# Reading side-chain changes in a minibinder against a DUF1798 protein

The target is a DUF1798 family protein from Bacillaceae.

Target sequence: MQEFLRLTENILKQDVEAMYHRYFYERKFDRKNYDDFNLMKEEATPIFDKIEKWEKDANQIVHKLPLFPNQIKNTLDNLEIMILHSYFNDVRKKRFMELYQSVKYNMNLILDEHMTE

Starting binder sequence: MTREEAIRRLVEFLERNGVDELLQEDAVSLVLVTRSEEDIQYLAELFRSPLSKVRPEFVEALREVLRAQ

A model of the two together, with the target as the first chain:
């Protein structure tokens, strides 16, 4: 449980906030540029590995979480979309914010139930 | 087969499997940048969640684009 909560907090406070910053303030990557593709690949791989571990761990303890299994899957799906579009910035701001807020809501439900106690 | 035809087949595959339009556009734009089997495998990993049940078919569709003229 404690290791899972640390992973969840790390994803939320580090990776999700970095995606937000990247989307709004950093250089837009070009989907047609192989150097940008390779740079995204190098930077994003650890994040994809981390959220894969998060999903697996969450599913093993889902009965202890304030989420249904489909909310875990939706959170992972949203994270995957956010990673890509934080680099390419080719989704509308409203859509990116919907994904961001959904991920934060679900992860904060987990953290607020367990970390504040 | 031509690259255009391979892309059309990829799009039809993604539509058939209910992939969101945004993710369809992502797959097409990124496969056109790929230059190697390693790139194809990485791209398939990025779409793991929406296509987990049809991963081998997805990989082959991406390979067809990489091979095509």
């Amino acid at each position: 449980m404690q290791e899972f909560l640390r992973l969840t907090e790390n994803i939320l406070k580090q990776d999700v906030e970095a995606m937000y910053h990247r989307y709004f303030y950093e250089r837009k990557f070009d989907r047609k540029n192989y150097d940008d593709f390779n740079l995204m690949k190098e930077e994003a791989t650890p994040i994809f590995d981390k959220i894969e571990k998060w999903e697996k761990d969450a599913n093993q303890i889902v009965h202890k979480l304030p989420l249904f299994p489909n909310q875990i899957k939706n959170t992972l799906d949203n994270l995957e979309i956010m990673i890509l579009h934080s680099y390419f910035n080719d989704v509308r701001k409203k859509r990116f914010m919907e994904l961001y807020q959904s991920v934060k809501y679900n992860m904060n439900l987990i953290l607020d139930e367990h970390m504040t106690e | 087969m031509t690259r255009e035809e391979a892309i059309r087949r990829l799009v039809e595959f993604l539509e058939r499997n209910g992939v969101d339009e945004l993710l369809q556009e992502d797959a097409v734009s990124l496969v056109l940048v790929t230059r190697s089997e390693e790139d194809i495998q990485y791209l398939a990993e990025l779409f793991r969640s929406p296509l987990s049940k049809v991963r081998p078919e997805f990989v082959e569709a991406l390979r067809e684009v990489l091979r095509a003229q």

Every structure and every effect of a change described here is computed, not measured.

## 1. V33L and Y42G

Pairing V33L in the binder's helix 2 with Y42G in helix 3 is predicted to be very harmful compared with the starting design, which remains the reference (the best design so far). There, Val33 rests against target Lys32, Tyr34 and Phe37, and Tyr42 against target Lys41. The candidate cannot be placed reliably on the target, and either change could be responsible.

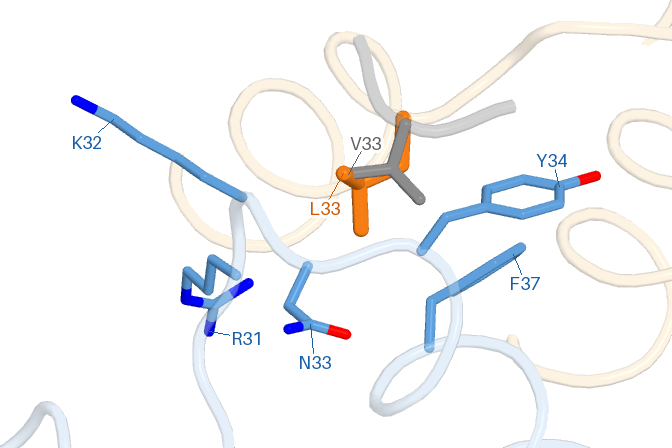
V33L beside target Lys32, Tyr34 and Phe37, with the old side chain gray, the new one orange and target residues blue. Each close-up shows one of several predicted models, with close polar atoms joined by dashes; the text follows the consensus of the predictions, so the two can differ.

## 2. L30F

L30F, in helix 2, is predicted to be harmful. Leu30 lies against target Phe37 and Phe88. An aromatic ring might seem a natural partner for them, but the candidate's placement is uncertain, leaving the setback unexplained.

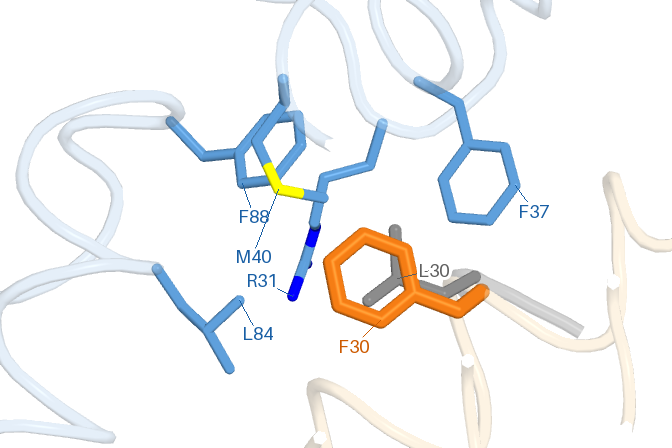
L30F with target Phe37, Met40, Leu84 and Phe88.

## 3. L22P

The prediction for L22P, also in helix 2, is that it does harm. Leu22 only grazes target His85, Val91 and Arg95, yet no dependable complex emerges with proline. Proline lacks the backbone NH needed for helical hydrogen bonding, so it may distort the binder itself.

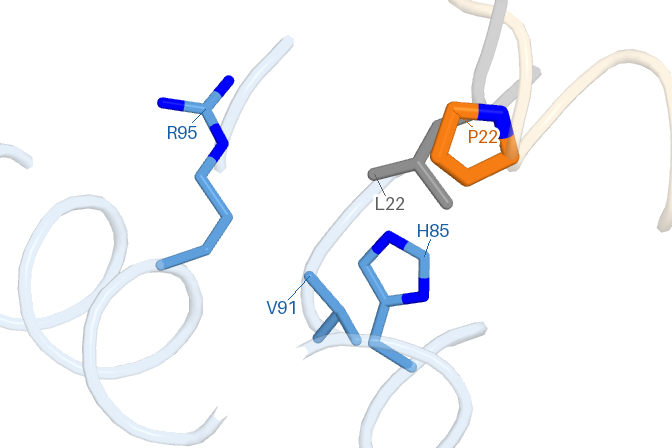
L22P near target His85, Val91 and Arg95.

## 4. L43I

In helix 3, L43I is predicted to be helpful, and this candidate becomes the reference. Leu43 has no consistent target contact, whereas Ile43 just reaches target Phe37. Moving the side chain's branch toward the backbone may improve local packing, though so light a contact explains little.

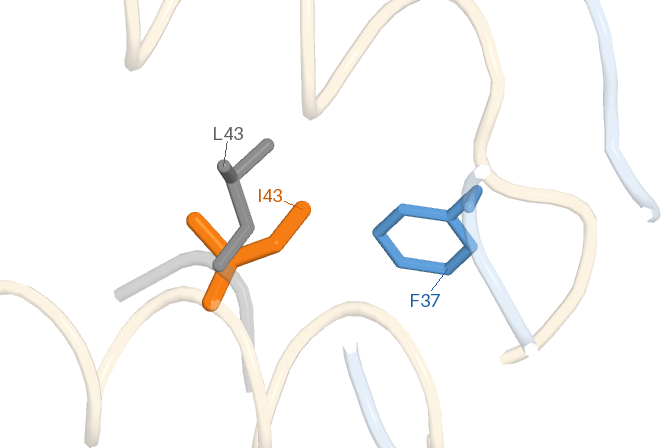
L43I next to target Phe37.

## 5. D20S

The loop change D20S is expected to be very harmful. Asp20 merely brushes target Ile81, but with serine the binder has no convincing position on the target. Losing that faint contact does not account for so large an effect.

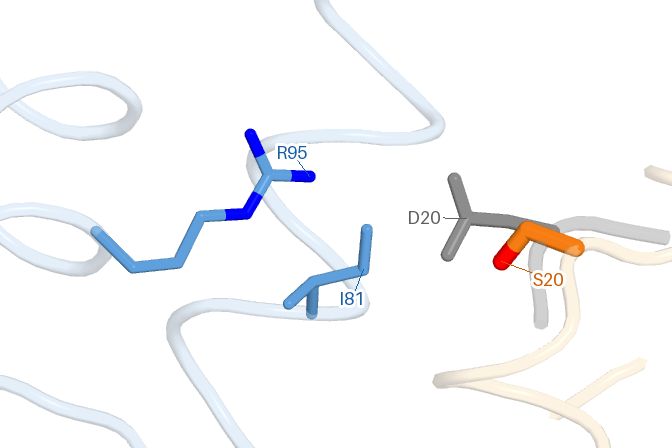
D20S with target Ile81 and Arg95.

## 6. D20E

D20E keeps the loop's charge on a longer side chain and is predicted to be very harmful, again leaving the complex unresolved. Charge alone is evidently insufficient. Since serine also fares badly, the loop may depend on aspartate's particular geometry.

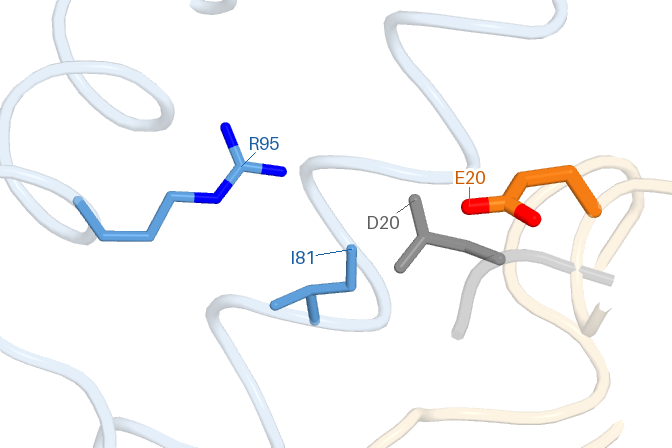
D20E overlaid on the reference pose, near target Ile81 and Arg95.

## 7. V33W and Y42E

Together, V33W and Y42E come out as very harmful in prediction, with no trustworthy pose. Tryptophan may crowd Val33's site against target Lys32, Tyr34 and Phe37. Glutamate replaces a tyrosine that leans on target Lys41 and hydrogen-bonds to its backbone and to target Thr45. The two effects cannot be separated.

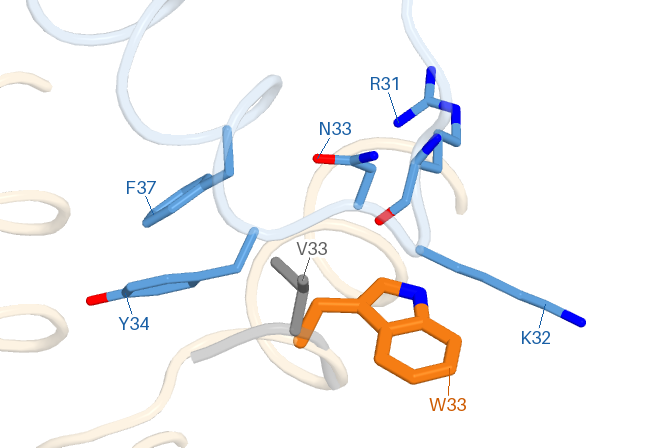
V33W overlaid on the reference pose, beside target Lys32, Tyr34 and Phe37.

## 8. V33Y

On its own, V33Y is predicted to be harmful. Tyr33 keeps valine's contact with target Lys32 and adds Arg31, but gives up Tyr34 and Phe37. Binder Tyr42 now meets target Phe37, without making up the difference. Compact valine seems to fit this aromatic patch better, consistent with the paired leucine and tryptophan candidates.

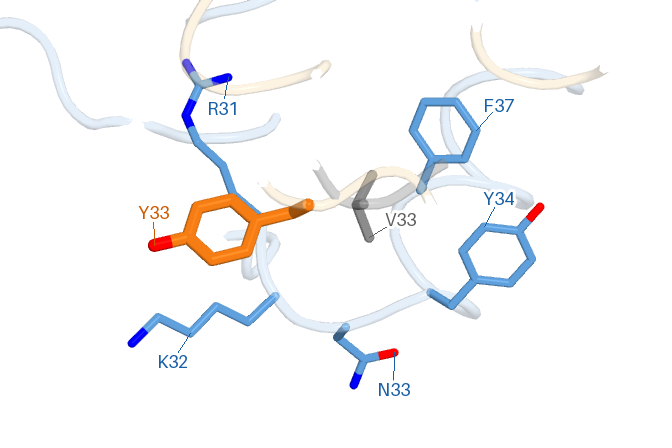
V33Y among target Arg31, Lys32, Tyr34 and Phe37.

## 9. L22H and S49H

This candidate combines L22H in helix 2 with S49H in the loop after helix 3, and is predicted to be very harmful. In the reference, Leu22 sits against target Ile81 and His85, whereas the more polar His22 finds no lasting partner. His49 retains serine's hydrogen bond to target Glu55 and adds contact with Leu76.

Elsewhere, binder Leu23 and Asp26 lose their packing against target Glu80 and His85, respectively. Binder Arg48 loses its salt bridge to target Asp49, and binder Glu45 approaches the like-charged target Glu52. Neither change can be blamed alone.

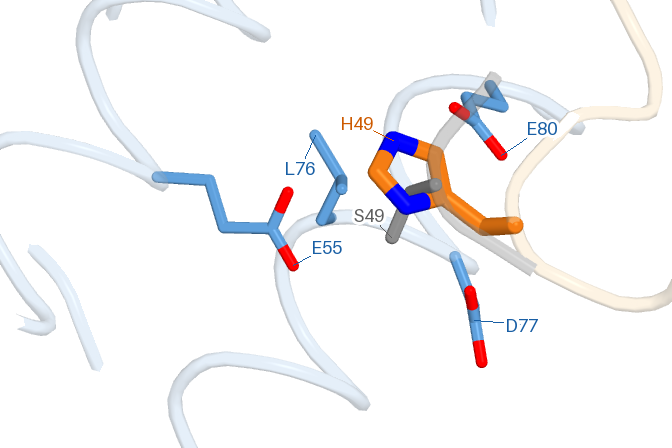
S49H with target Glu55, Leu76, Asp77 and Glu80.

## 10. D39L

For D39L in helix 3, the predicted effect is very harmful, and no reliable pose results. Asp39 nestles against target Tyr34 and Phe37, hydrogen-bonds to Tyr34 and forms a salt bridge with Lys41. Leucine has a similar shape but can make neither polar interaction, which probably explains the loss.

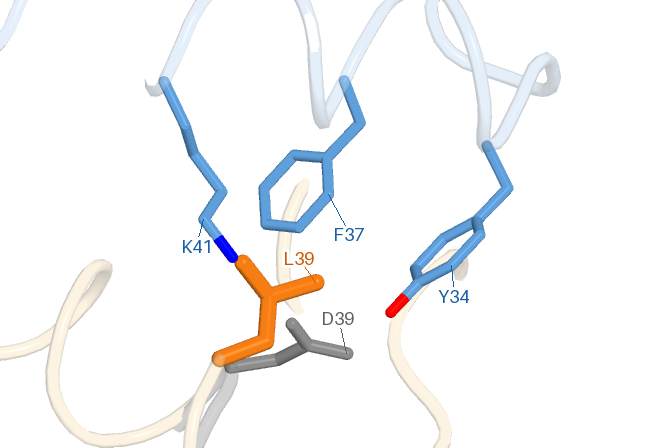
D39L overlaid on the reference pose, with target Tyr34, Phe37 and Lys41.

## 11. L30F and T34A

L30F returns alongside T34A, in the loop after helix 2, and the pair is predicted to be helpful. Both join Ile43 in the new reference. Phe30 keeps leucine's contacts with target Phe37, Leu84 and Phe88 and extends to Met40, plausibly filling this hydrophobic patch more fully. Ala34 gives up threonine's light touch on target Phe37.

Yet L30F alone is predicted to harm the starting design. Its value may depend on Ala34, Ile43 or both, and no candidate isolates T34A, so the credit belongs to the pair.

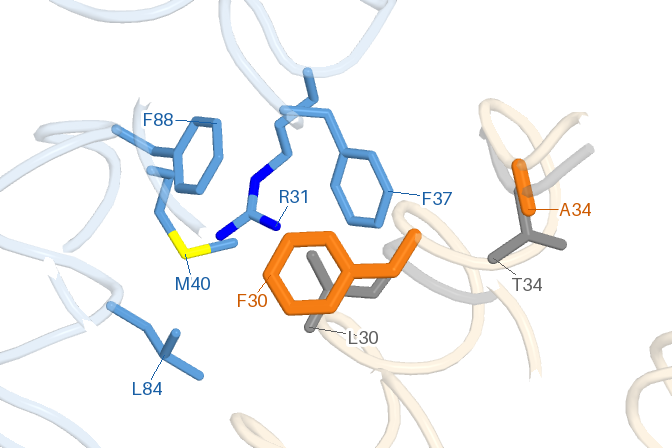
L30F and T34A with target Phe37, Met40, Leu84 and Phe88.

## 12. R35Y and D39N

Making R35Y in that loop and D39N in helix 3 is expected to be very harmful. Both original residues contact target Tyr34, and the candidate has no well-defined placement. Neutral asparagine cannot keep the salt bridge to target Lys41, although the new tyrosine may also contribute.

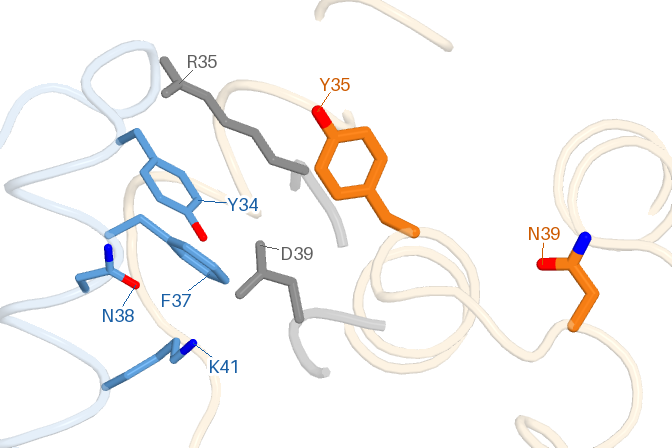
R35Y and D39N overlaid on the reference pose, near target Tyr34, Phe37 and Lys41.

## 13. D39L and R48M

Two helix 3 changes, D39L and R48M, are predicted to be very harmful and yield no credible complex. They remove the charges that pair with target Lys41 and Glu52, respectively. D39L already fares badly alone, so this says little about Met48.

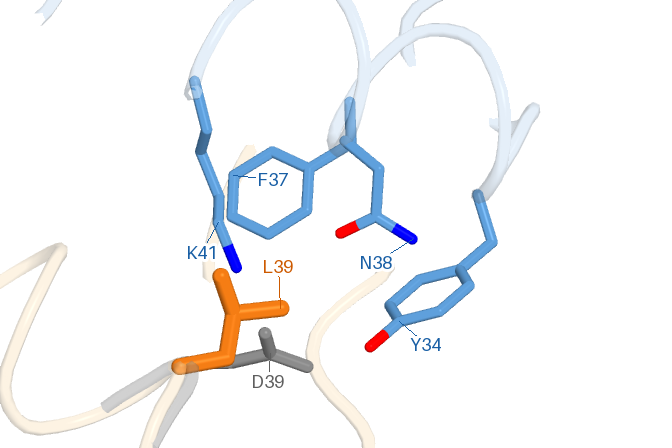
D39L overlaid on the reference pose, beside target Tyr34, Phe37, Asn38 and Lys41.

## 14. L22E

With L22E in helix 2, the computed outcome is very harmful. Glu22 trades leucine's packing against target Ile81 and Val91 for a hydrogen bond to His85. Meanwhile, binder Asp26 loses its own hydrogen bond and packing with that histidine, and binder Leu23 parts from target Ile81. The new polar bond appears poor compensation for hydrophobic contact that supports its neighbours.

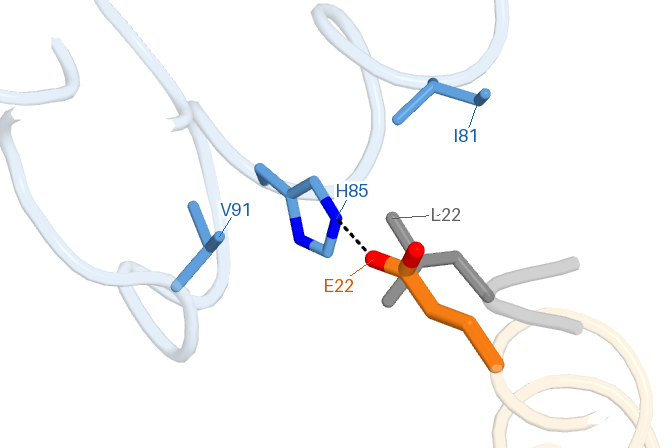
L22E with target Ile81, His85 and Val91.

## 15. R35I

The loop change R35I is predicted to be very harmful. Arg35 lies against target Tyr34, but Ile35 makes no persistent contact, and the binder shifts on the target. Arginine's long, flat-tipped side chain suits aromatic rings and may help hold the binder in register.

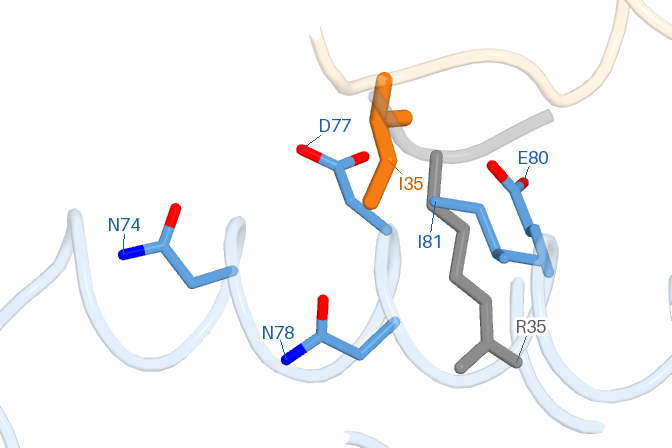
R35I with the old binder overlaid on the new pose, near target Asp77, Glu80 and Ile81.

## 16. Y42G

Made alone, Y42G in helix 3 is predicted to be very helpful, and it enters the reference. Tyr42's hydrogen bond to target Thr45 disappears, and glycine scarcely reaches target Lys41. However, binder Leu46 gains packing against target Met40, and binder Arg48 against target Phe48 and Asp49.

Removing the ring may let the helix settle closer, outweighing glycine's usual cost to helix stability. This casts suspicion on V33L in candidate 1, although the surrounding sequence differs.

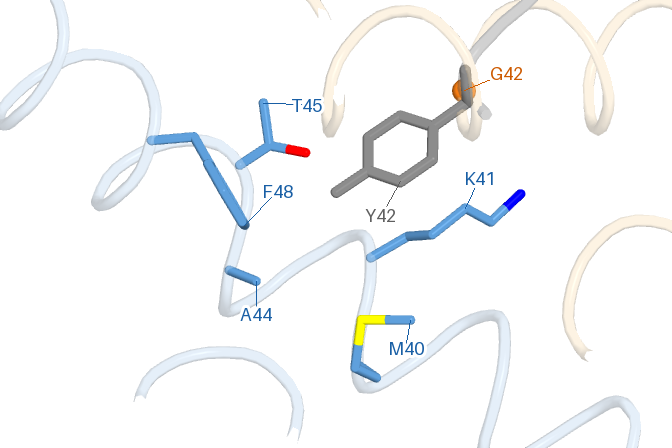
Y42G facing target Met40, Lys41, Ala44, Thr45 and Phe48.

## 17. A34D

A34D, in the loop between helices 2 and 3, is expected to be very harmful. Ala34 now skims target Phe37, and with aspartate the binder's position becomes uncertain. A charge beside that nonpolar ring may be costly, or the loop may change shape.

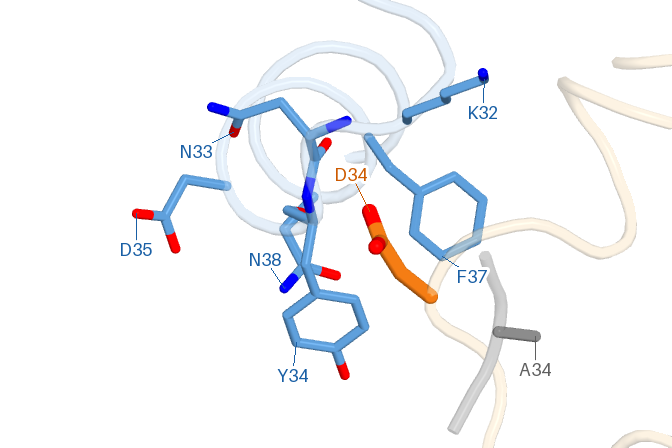
A34D overlaid on the reference pose, near target Tyr34, Asp35 and Phe37.

## 18. R48N

R48N in helix 3 is predicted to be harmless but no improvement, so the reference keeps arginine. Arg48 lies against target Phe48, Asp49 and Glu52 and forms salt bridges with both acids, whereas Asn48 only hydrogen-bonds to Glu52. Binder Glu45 also nears the like-charged target Asp49, and binder Ser29 loses packing against target Arg31. These contacts suggest a penalty that does not appear, perhaps because salt bridges near solvent often contribute little.

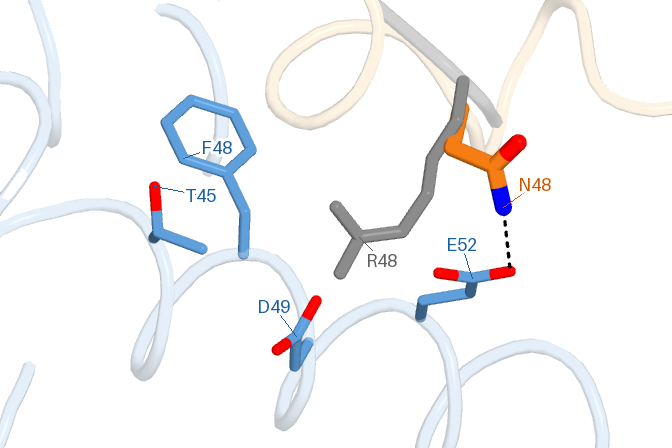
R48N with target Phe48, Asp49 and Glu52.

## What this target wants from a binder

The best design overall is candidate 16, which carries L30F, T34A, Y42G and L43I. Its complex is modelled with confidence and ranks far above the start.

Final sequence: MTREEAIRRLVEFLERNGVDELLQEDAVSFVLVARSEEDIQGIAELFRSPLSKVRPEFVEALREVLRAQ

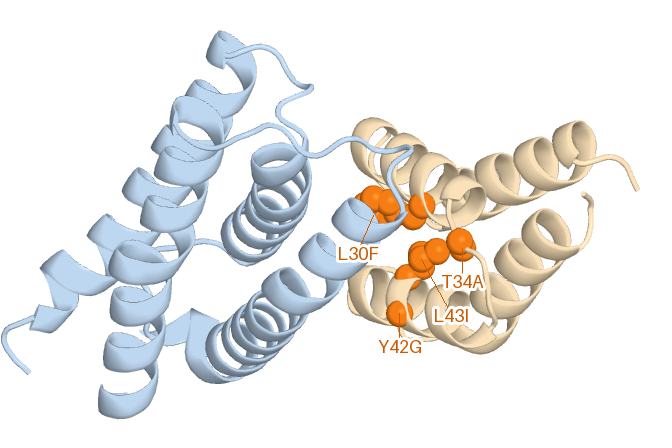
The whole final complex, with the target pale blue, the binder pale orange and side chains that differ from the start as orange spheres.

The predictions favor a hydrophobic face on binder helix 2: leucines at 22 and 23 against target Ile81, and compact valine at 33 against target Tyr34 and Phe37. Binder Phe30 covers target Phe37, Met40, Leu84 and Phe88, but is favored only in the company of Ala34 and Ile43. Along helix 3, glycine at 42 appears to let Leu46 reach target Met40 as well as Phe48.

Among polar residues, they favor binder Asp39 for target Tyr34 and Lys41, binder Arg35 against that same tyrosine, and Asp20 in the binder's loop. Binder Asp26 and Ser29 engage target Arg31, with Asp26 also bonding to target His85, though neither is varied. Position 48 accepts arginine or asparagine opposite target Glu52.

The predictions disfavor proline or polar residues at binder position 22, larger side chains at 33, aspartate at 34, isoleucine at 35, loss of the charge at 39, and even a conservative replacement of Asp20.